Design review of a minibinder against a DUF4154 domain-containing protein

A phenylalanine set beside a lysine on one of the target's helices is the most distinctive residue of this site, where nonpolar surface lies close to several basic side chains. The target was the DUF4154 domain-containing protein from Oceanicoccus sagamiensis, or possibly one domain of it. All structures and binding effects described here were computed, and none was measured.

Target sequence: MALLLALVTITASTSSLAEQHTNIAELRAAYYFNALKFTRWPVEQLDSQSPLNIVLVGSDSVSDILAQKLPDYLIHGHKLSVSSLTAEQANGQSNKDLLDKAHAIYFAENTEDKYPYILGNLKRPVLTGSSIESFANHGGMVEIAYRKQSQKLVFHINTDNLKQSNISISSKLMKISNIVTDHQ

Starting binder: MERKRELEIILKELLEEIRFYSNFIEASEEMLSLLKDDEDDEDNKTEEGRKEYEKLIKDFEAFANKLKKEREKYKKLFKEFYKEYIKEQ

Computed backbone of the complex, before any changes:
Amino acid sequence: MALLLALVTITASTSSLAEQHTNIAELRAAYYFNALKFTRWPVEQLDSQSPLNIVLVGSDSVSDILAQKLPDYLIHGHKLSVSSLTAEQANGQSNKDLLDKAHAIYFAENTEDKYPYILGNLKRPVLTGSSIESFANHGGMVEIAYRKQSQKLVFHINTDNLKQSNISISSKLMKISNIVTDHQ
Amino acid sequence: MERKRELEIILKELLEEIRFYSNFIEASEEMLSLLKDDEDDEDNKTEEGRKEYEKLIKDFEAFANKLKKEREKYKKLFKEFYKEYIKEQ
Repeated sequence: MALLLALVTITASTSSLAEQHTNIAELRAAYYFNALKFTRWPVEQLDSQSPLNIVLVGSDSVSDILAQKLPDYLIHGHKLSVSSLTAEQANGQSNKDLLDKAHAIYFAENTEDKYPYILGNLKRPVLTGSSIESFANHGGMVEIAYRKQSQKLVFHINTDNLKQSNISISSKLMKISNIVTDHQ
Repeated sequence: MERKRELEIILKELLEEIRFYSNFIEASEEMLSLLKDDEDDEDNKTEEGRKEYEKLIKDFEAFANKLKKEREKYKKLFKEFYKEYIKEQ
């Protein structure tokens, strides 16, 4: 009985509103991964022989999926080196080298009260991303926001923070994103 | 009894993998569709911009195909374990 219902759910996996909402973390992880594919780093930060270094700070359903799945893929031909830190570890000096080598940092939901301090202590430009509400308004670069009205994910991108970094995001992604500025 | 419970666990895990890849494919094909709709953009009229555009298209197509191949692998495994599961009935 229960397995037969599970087989039916393969064909109707998107029919339940409750099941669709429980899948949002997988879509957020996919959107974040796709944002990385639209991103370019200067060759002095990321040469052709180096891995793309991604740091996950904190832990939530999205960061767990990213930790599990990202190492299986390439971005612009680079292998991905994925590391996880708690917010306390990201603030600590023992992990400073890892953050200094990072090309991208994803902040999990449980860092909502801590990420602004971590952002302020970064020594060099790195692509910062999160699903935390208003992340792009509070020092972040790429926010994966959920719009209840349309039931869709939307990118919020802070272009002022990107311009300071020499990291670029393709205009193709910008066109479908909500643009945020710090001074407007 | 114990094998039937093990098969239920395996089948549930395989369904989760299939769902993951299906969501990832959907998101990636949405991005590919947006890229294809933007072919005539001014940024694509320069030589550098056209090369970047074509590389993005190629990269997203290859990525979506890889995800589909992974999903098919899990679908085949599901069918194999499901055949065993119904024999344990």

The 89-residue binder was modelled as two helices joined by a loop. Its Met31, Leu35, Leu56 and Phe60 gathered around that phenylalanine, the target's Phe38, while its Asp38 and Asp41 paired with the target's Lys172 and Lys175. Each step applied substitutions to the incumbent, the best binder up to that point, and was judged against it.

Step 1. Y82H was predicted to be neutral. On the binder's second helix, Tyr82 had rested against the target's Leu7, whereas histidine only grazed the target's Thr11. That nonpolar contact apparently contributed little, and the starting design remained the incumbent.

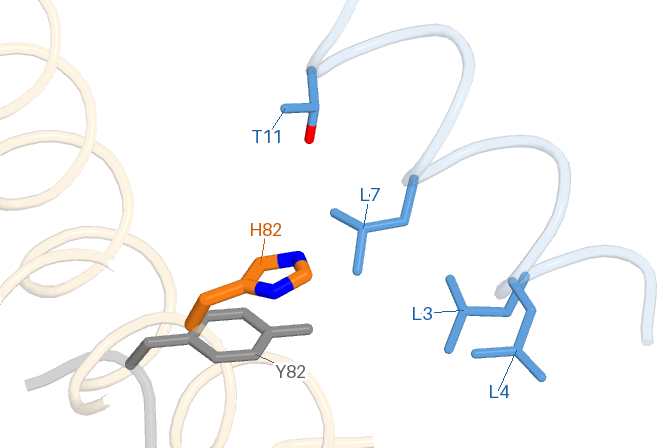
Y82H, with the old side chain in gray, the new one in orange and the target's Leu3, Leu4, Leu7 and Thr11 in blue. Dashes in these pictures mark polar contacts in a single prediction; some don't hold up in repeat predictions, and the text doesn't count them.

Step 2. D41E+D59S was expected to hurt binding and was dropped. In the binder's loop, Asp41 had formed salt bridges with the target's Lys172 and Lys175, but the longer glutamate kept only the latter. On the second helix, Ser59 hydrogen-bonded to the target's Lys37, which aspartate had scarcely reached. The lost salt bridge may have outweighed this and other new contacts, though neither substitution was tested alone.

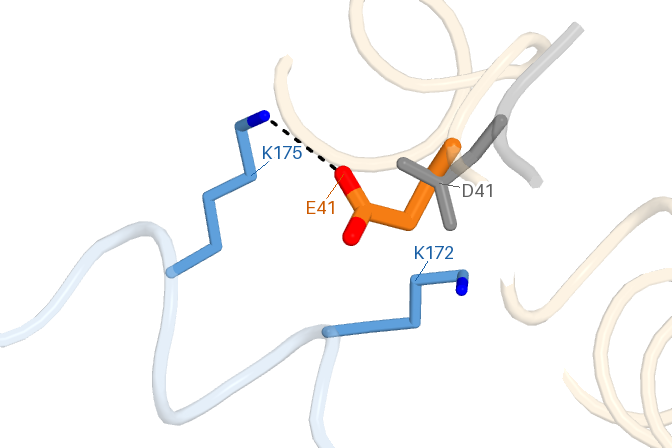
D41E beside the target's Lys172 and Lys175.

Step 3. The prediction for L35Y+F78V was strongly deleterious, so the incumbent stood. Leu35, on the binder's first helix, had nestled against the target's Phe38 and Lys172, and Phe78, on the second, against the target's Leu7. The variant could not be placed reliably, leaving no new contacts to interpret. Tyrosine may have been too bulky for the leucine's space, but the valine could have contributed.

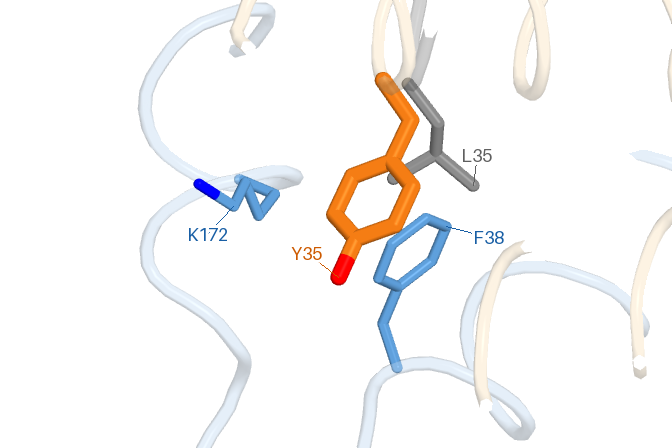
L35Y with the target's Phe38 and Lys172.

Step 4. L34K+N44S was predicted to be deleterious and was set aside. Lys34, on the binder's first helix, kept the leucine's contact with the target's Ile176, but brought a positive charge toward a nonpolar patch near target lysines. In the loop, the shorter Ser44 lost the asparagine's hydrogen bond to the target's Lys172, and the binder's Asp38 lost its salt bridge to the same lysine. Either substitution could have been responsible, and contacts gained elsewhere did not compensate.

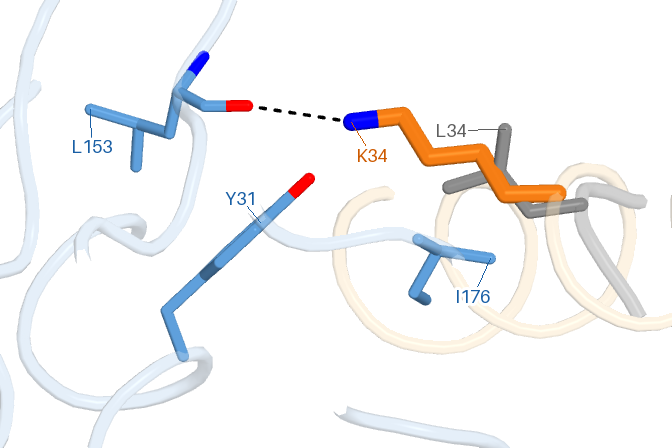
L34K near the target's Tyr31, Leu153 and Ile176, with the old binder laid onto the new pose.

Step 5. F78M was expected to make no real difference. Phe78, on the binder's second helix, had leaned on the target's Leu7, while methionine found no lasting partner. This suggested that the aromatic contact was dispensable and pointed toward L35Y as the cause in step 3, although methionine is an imperfect guide to valine. The incumbent was retained.

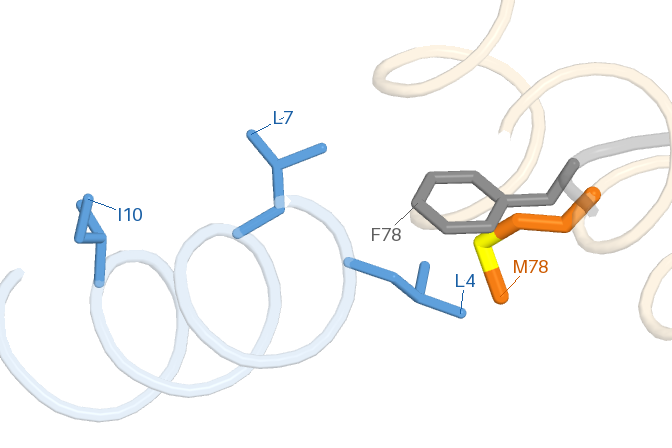
F78M near the target's Leu4, Leu7 and Ile10.

Step 6. D43N+F60H was expected to hurt badly and was rejected. Asp43, in the binder's loop, had hydrogen-bonded to the target's Ser171, and Phe60, on the second helix, had lain across the target's Asn34, Lys37 and Phe38. No dependable binding arrangement emerged for the variant. A smaller, more polar ring plausibly weakened the packing around Phe38, but its effect could not be separated from the loss of the loop's charge.

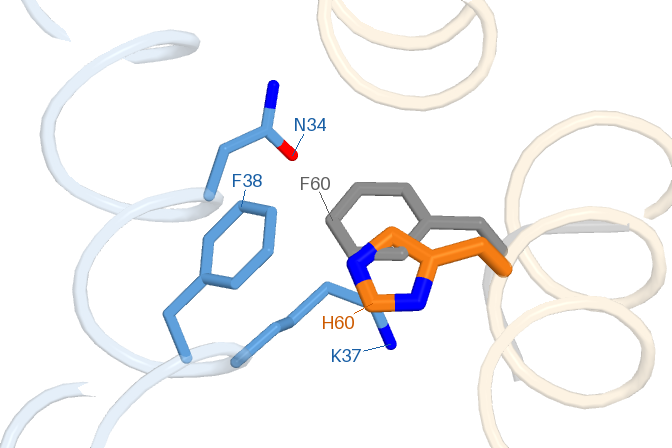
F60H with the target's Asn34, Lys37 and Phe38, the variant laid onto the earlier design's pose.

Step 7. E17P+Y82W came out neutral in the prediction and was not carried forward. Proline removed the salt bridge between Glu17, on the binder's first helix, and the target's Lys69. Tryptophan exchanged the tyrosine's contact with the target's Leu7 for contacts with its Leu4, Leu5 and Val8. The larger ring may have offset the lost ion pair and proline's usual cost in a helix, or both changes may have mattered little.

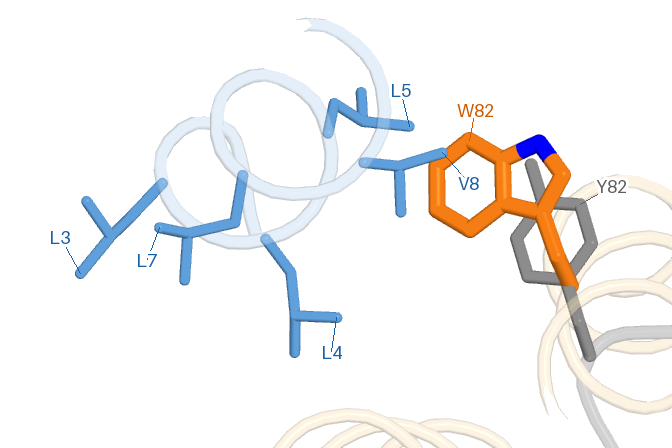
Y82W among the target's Leu3, Leu4, Leu5, Leu7 and Val8.

Step 8. L35Q was predicted to be deleterious, and the leucine stayed. Glutamine at this first-helix position still lay against the target's Phe38 and Lys172, and even added a hydrogen bond to the lysine's backbone. An amide must shed water to enter such a site, and the new bond probably did not repay that cost. As a lone substitution, it gave direct support to leucine here.

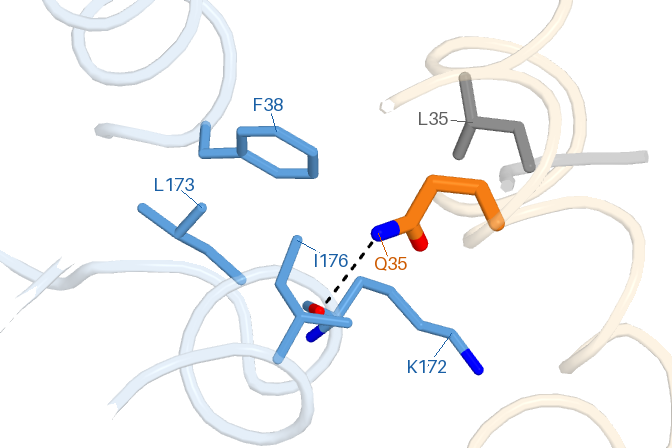
L35Q with the target's Phe38, Lys172, Leu173 and Ile176.

Step 9. Y21Q+Y82M was expected neither to help nor to hurt, leaving the incumbent in place. Tyr21, on the binder's first helix, had only brushed the target's Lys69 and Tyr73, and glutamine made no persistent contact. The binder's Met82 touched the target's Leu7, as tyrosine had. With histidine and tryptophan also appearing in neutral variants, position 82 looked permissive.

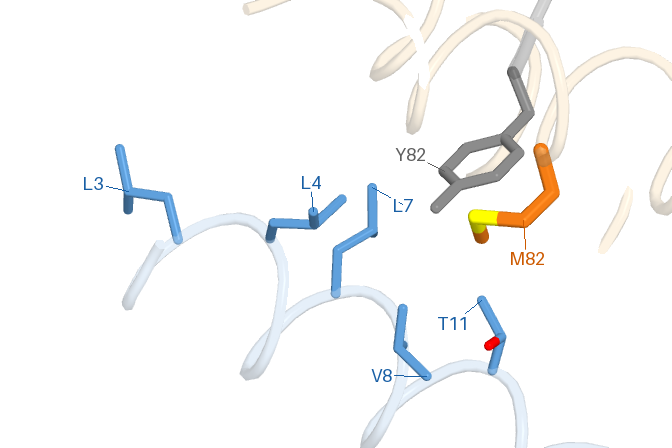
Y82M near the target's Leu3, Leu4, Leu7, Val8 and Thr11.

Step 10. L11V+F60Y was expected to hurt and was discarded. On the binder's first helix, valine gave up only a marginal contact with the target's Leu3. The binder's Tyr60 kept the phenylalanine's partners and added a hydrogen bond to the target's Asn34. However, the binder's Asn23, Met31 and Glu52 lost contacts with the target's Leu27, Phe38 and Arg40, respectively. The added hydroxyl may have unsettled a close fit, though a role for L11V was not excluded.

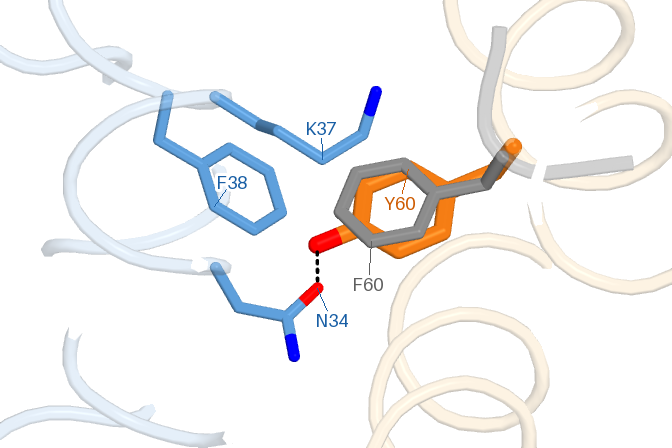
F60Y beside the target's Asn34, Lys37 and Phe38.

Step 11. Predicted binding was about unchanged by F24Y+L34M, both on the binder's first helix. Tyrosine met the target's Ala30 and Phe33, as phenylalanine had. Methionine preserved the leucine's contact with the target's Ile176 and extended to its Phe38 and Lys172. Keeping one position aromatic and the other nonpolar seemed sufficient, but the wider contact brought no evident gain, and neither substitution was kept.

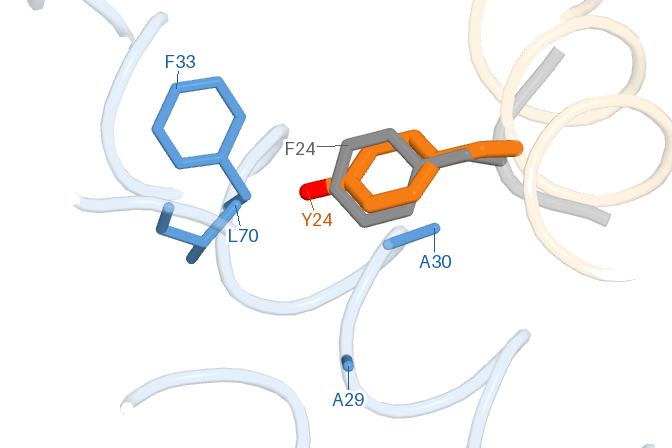
F24Y with the target's Ala29, Ala30, Phe33 and Leu70.

Step 12. D59E was predicted to be strongly beneficial, and the variant became the incumbent. From the binder's second helix, aspartate had only just reached the target's Lys37. Glutamate settled against that lysine and the target's Ile75, and hydrogen-bonded to the backbone of its His76. Because the charge was unchanged, the reach of one extra methylene was the likely advantage. The binder's Phe24 also shifted from the target's Phe33 toward its Ala29, Ile65 and Leu70.

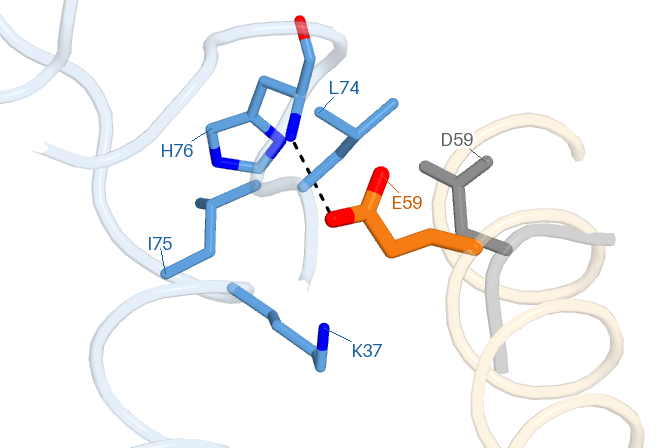
D59E with the target's Lys37, Leu74, Ile75 and His76.

Step 13. K12R+F20L was expected to help, and both first-helix substitutions joined D59E in the incumbent. Neither residue at binder position 12 engaged the target steadily, and Leu20 kept the phenylalanine's contacts with the target's Glu26, Ile65 and Lys69. Elsewhere, the binder's Tyr21 gained a hydrogen bond to that lysine, its Asn23 and Phe24 returned to the target's Leu27 and Phe33, and its Lys55 no longer sat close to the target's like-charged Arg40. Contacts with the target's Leu70 and Ile75 were lost. The smaller leucine may have let the helix settle, but the direct contacts did not explain the gain or assign it to either substitution.

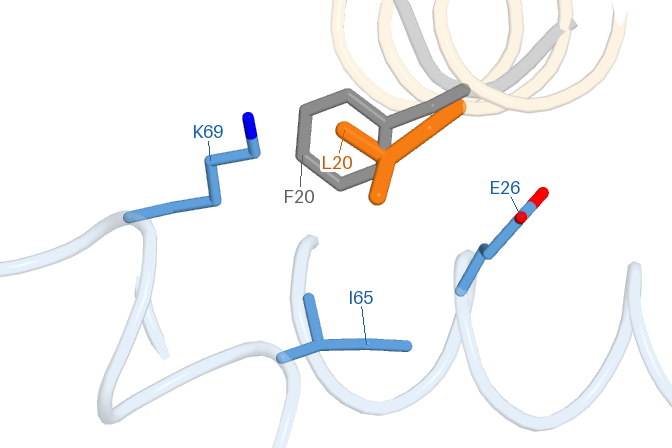
F20L beside the target's Glu26, Ile65 and Lys69.

Step 14. D43E was predicted to be neutral. Both acids hydrogen-bonded to the target's Ser171, suggesting that the binder's loop could absorb the extra length. The incumbent kept its aspartate.

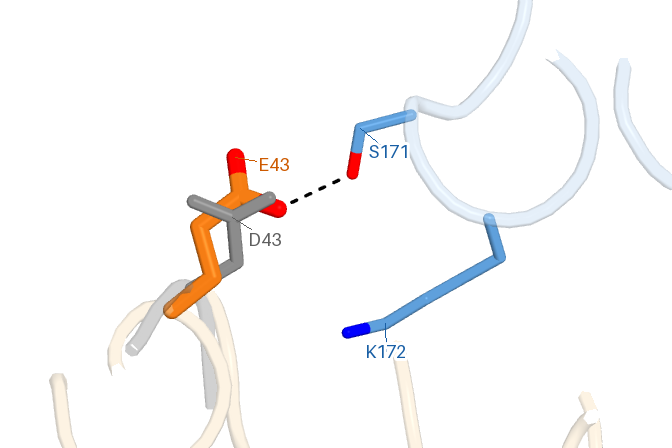
D43E near the target's Ser171 and Lys172.

Step 15. M31H+D43E was expected to hurt severely and was not adopted. Met31, on the binder's first helix, had fitted against the target's Asn34, Phe38 and Ile176. The variant bound in a different modelled position, with histidine hydrogen-bonding to that asparagine and touching the target's Ala30, Tyr31 and Phe155. The binder's Glu43 left the target's Ser171 for its Lys37, Arg40 and His76. Since D43E alone had been neutral, histidine was the likelier cause.

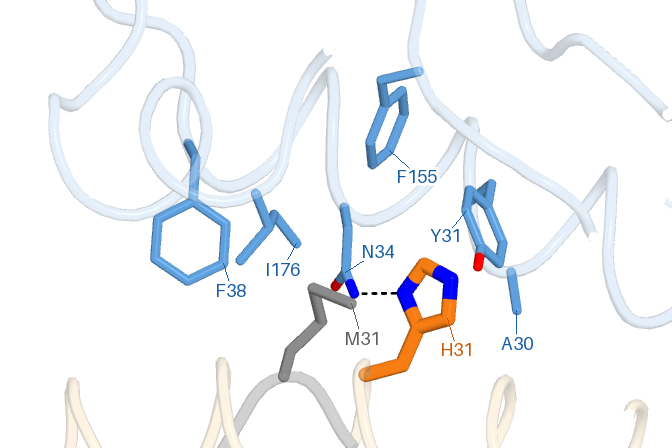
M31H with the target's Ala30, Tyr31, Asn34, Phe38, Phe155 and Ile176.

Step 16. On its own, M31H was predicted to be strongly deleterious, and the incumbent held. The binder again moved, and histidine retained only the contact with the target's Ile176, losing its Asn34 and Phe38. This substitution was therefore enough to cause a large predicted loss, probably because a rigid, polar ring could not fill the space occupied by flexible, nonpolar methionine.

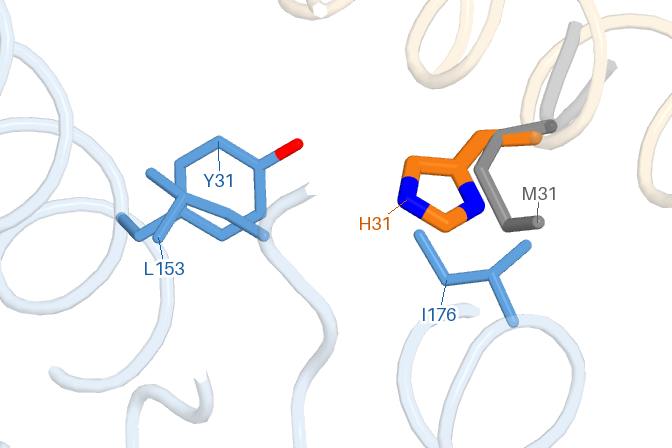
M31H near the target's Tyr31, Leu153 and Ile176, with the old binder laid onto the new pose.

The best design overall came from step 13 and carried K12R+F20L+D59E. It was predicted to be far better than the starting binder, and its interface was modelled with confidence.

Final binder: MERKRELEIILRELLEEIRLYSNFIEASEEMLSLLKDDEDDEDNKTEEGRKEYEKLIKEFEAFANKLKKEREKYKKLFKEFYKEYIKEQ

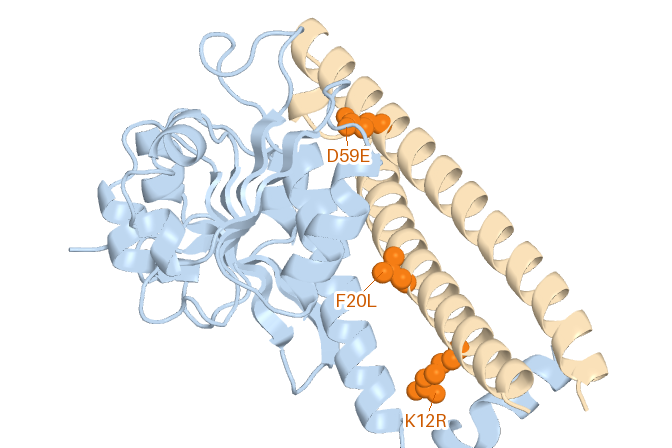
The whole final complex, with the target in pale blue, the binder in pale orange and the side chains changed by K12R+F20L+D59E as orange spheres.

The predictions favored a nonpolar cluster around the target's Phe38 and Ile176, with methionine at binder position 31, leucine at 35 and phenylalanine at 60. Single substitutions supported the first two, while the case for Phe60 rested on paired changes. The clearest gain came from glutamate at binder position 59, long enough to lie along the target's Lys37 and reach its His76. Paired changes also supported keeping the binder's Asp41 and Asn44 facing the target's Lys172, and taking Leu20 together with Arg12.

Binder position 24 appeared to accept phenylalanine or tyrosine, 34 leucine or methionine, and 43 either acid, while changes at 78 and 82 offered no predicted gain. The predictions argued against histidine at 31 and glutamine at 35 and, less certainly, against tyrosine at 35, lysine at 34, and histidine or tyrosine at 60. Around the target's Phe38, they favored preserving the nonpolar fit even where a polar replacement added a hydrogen bond.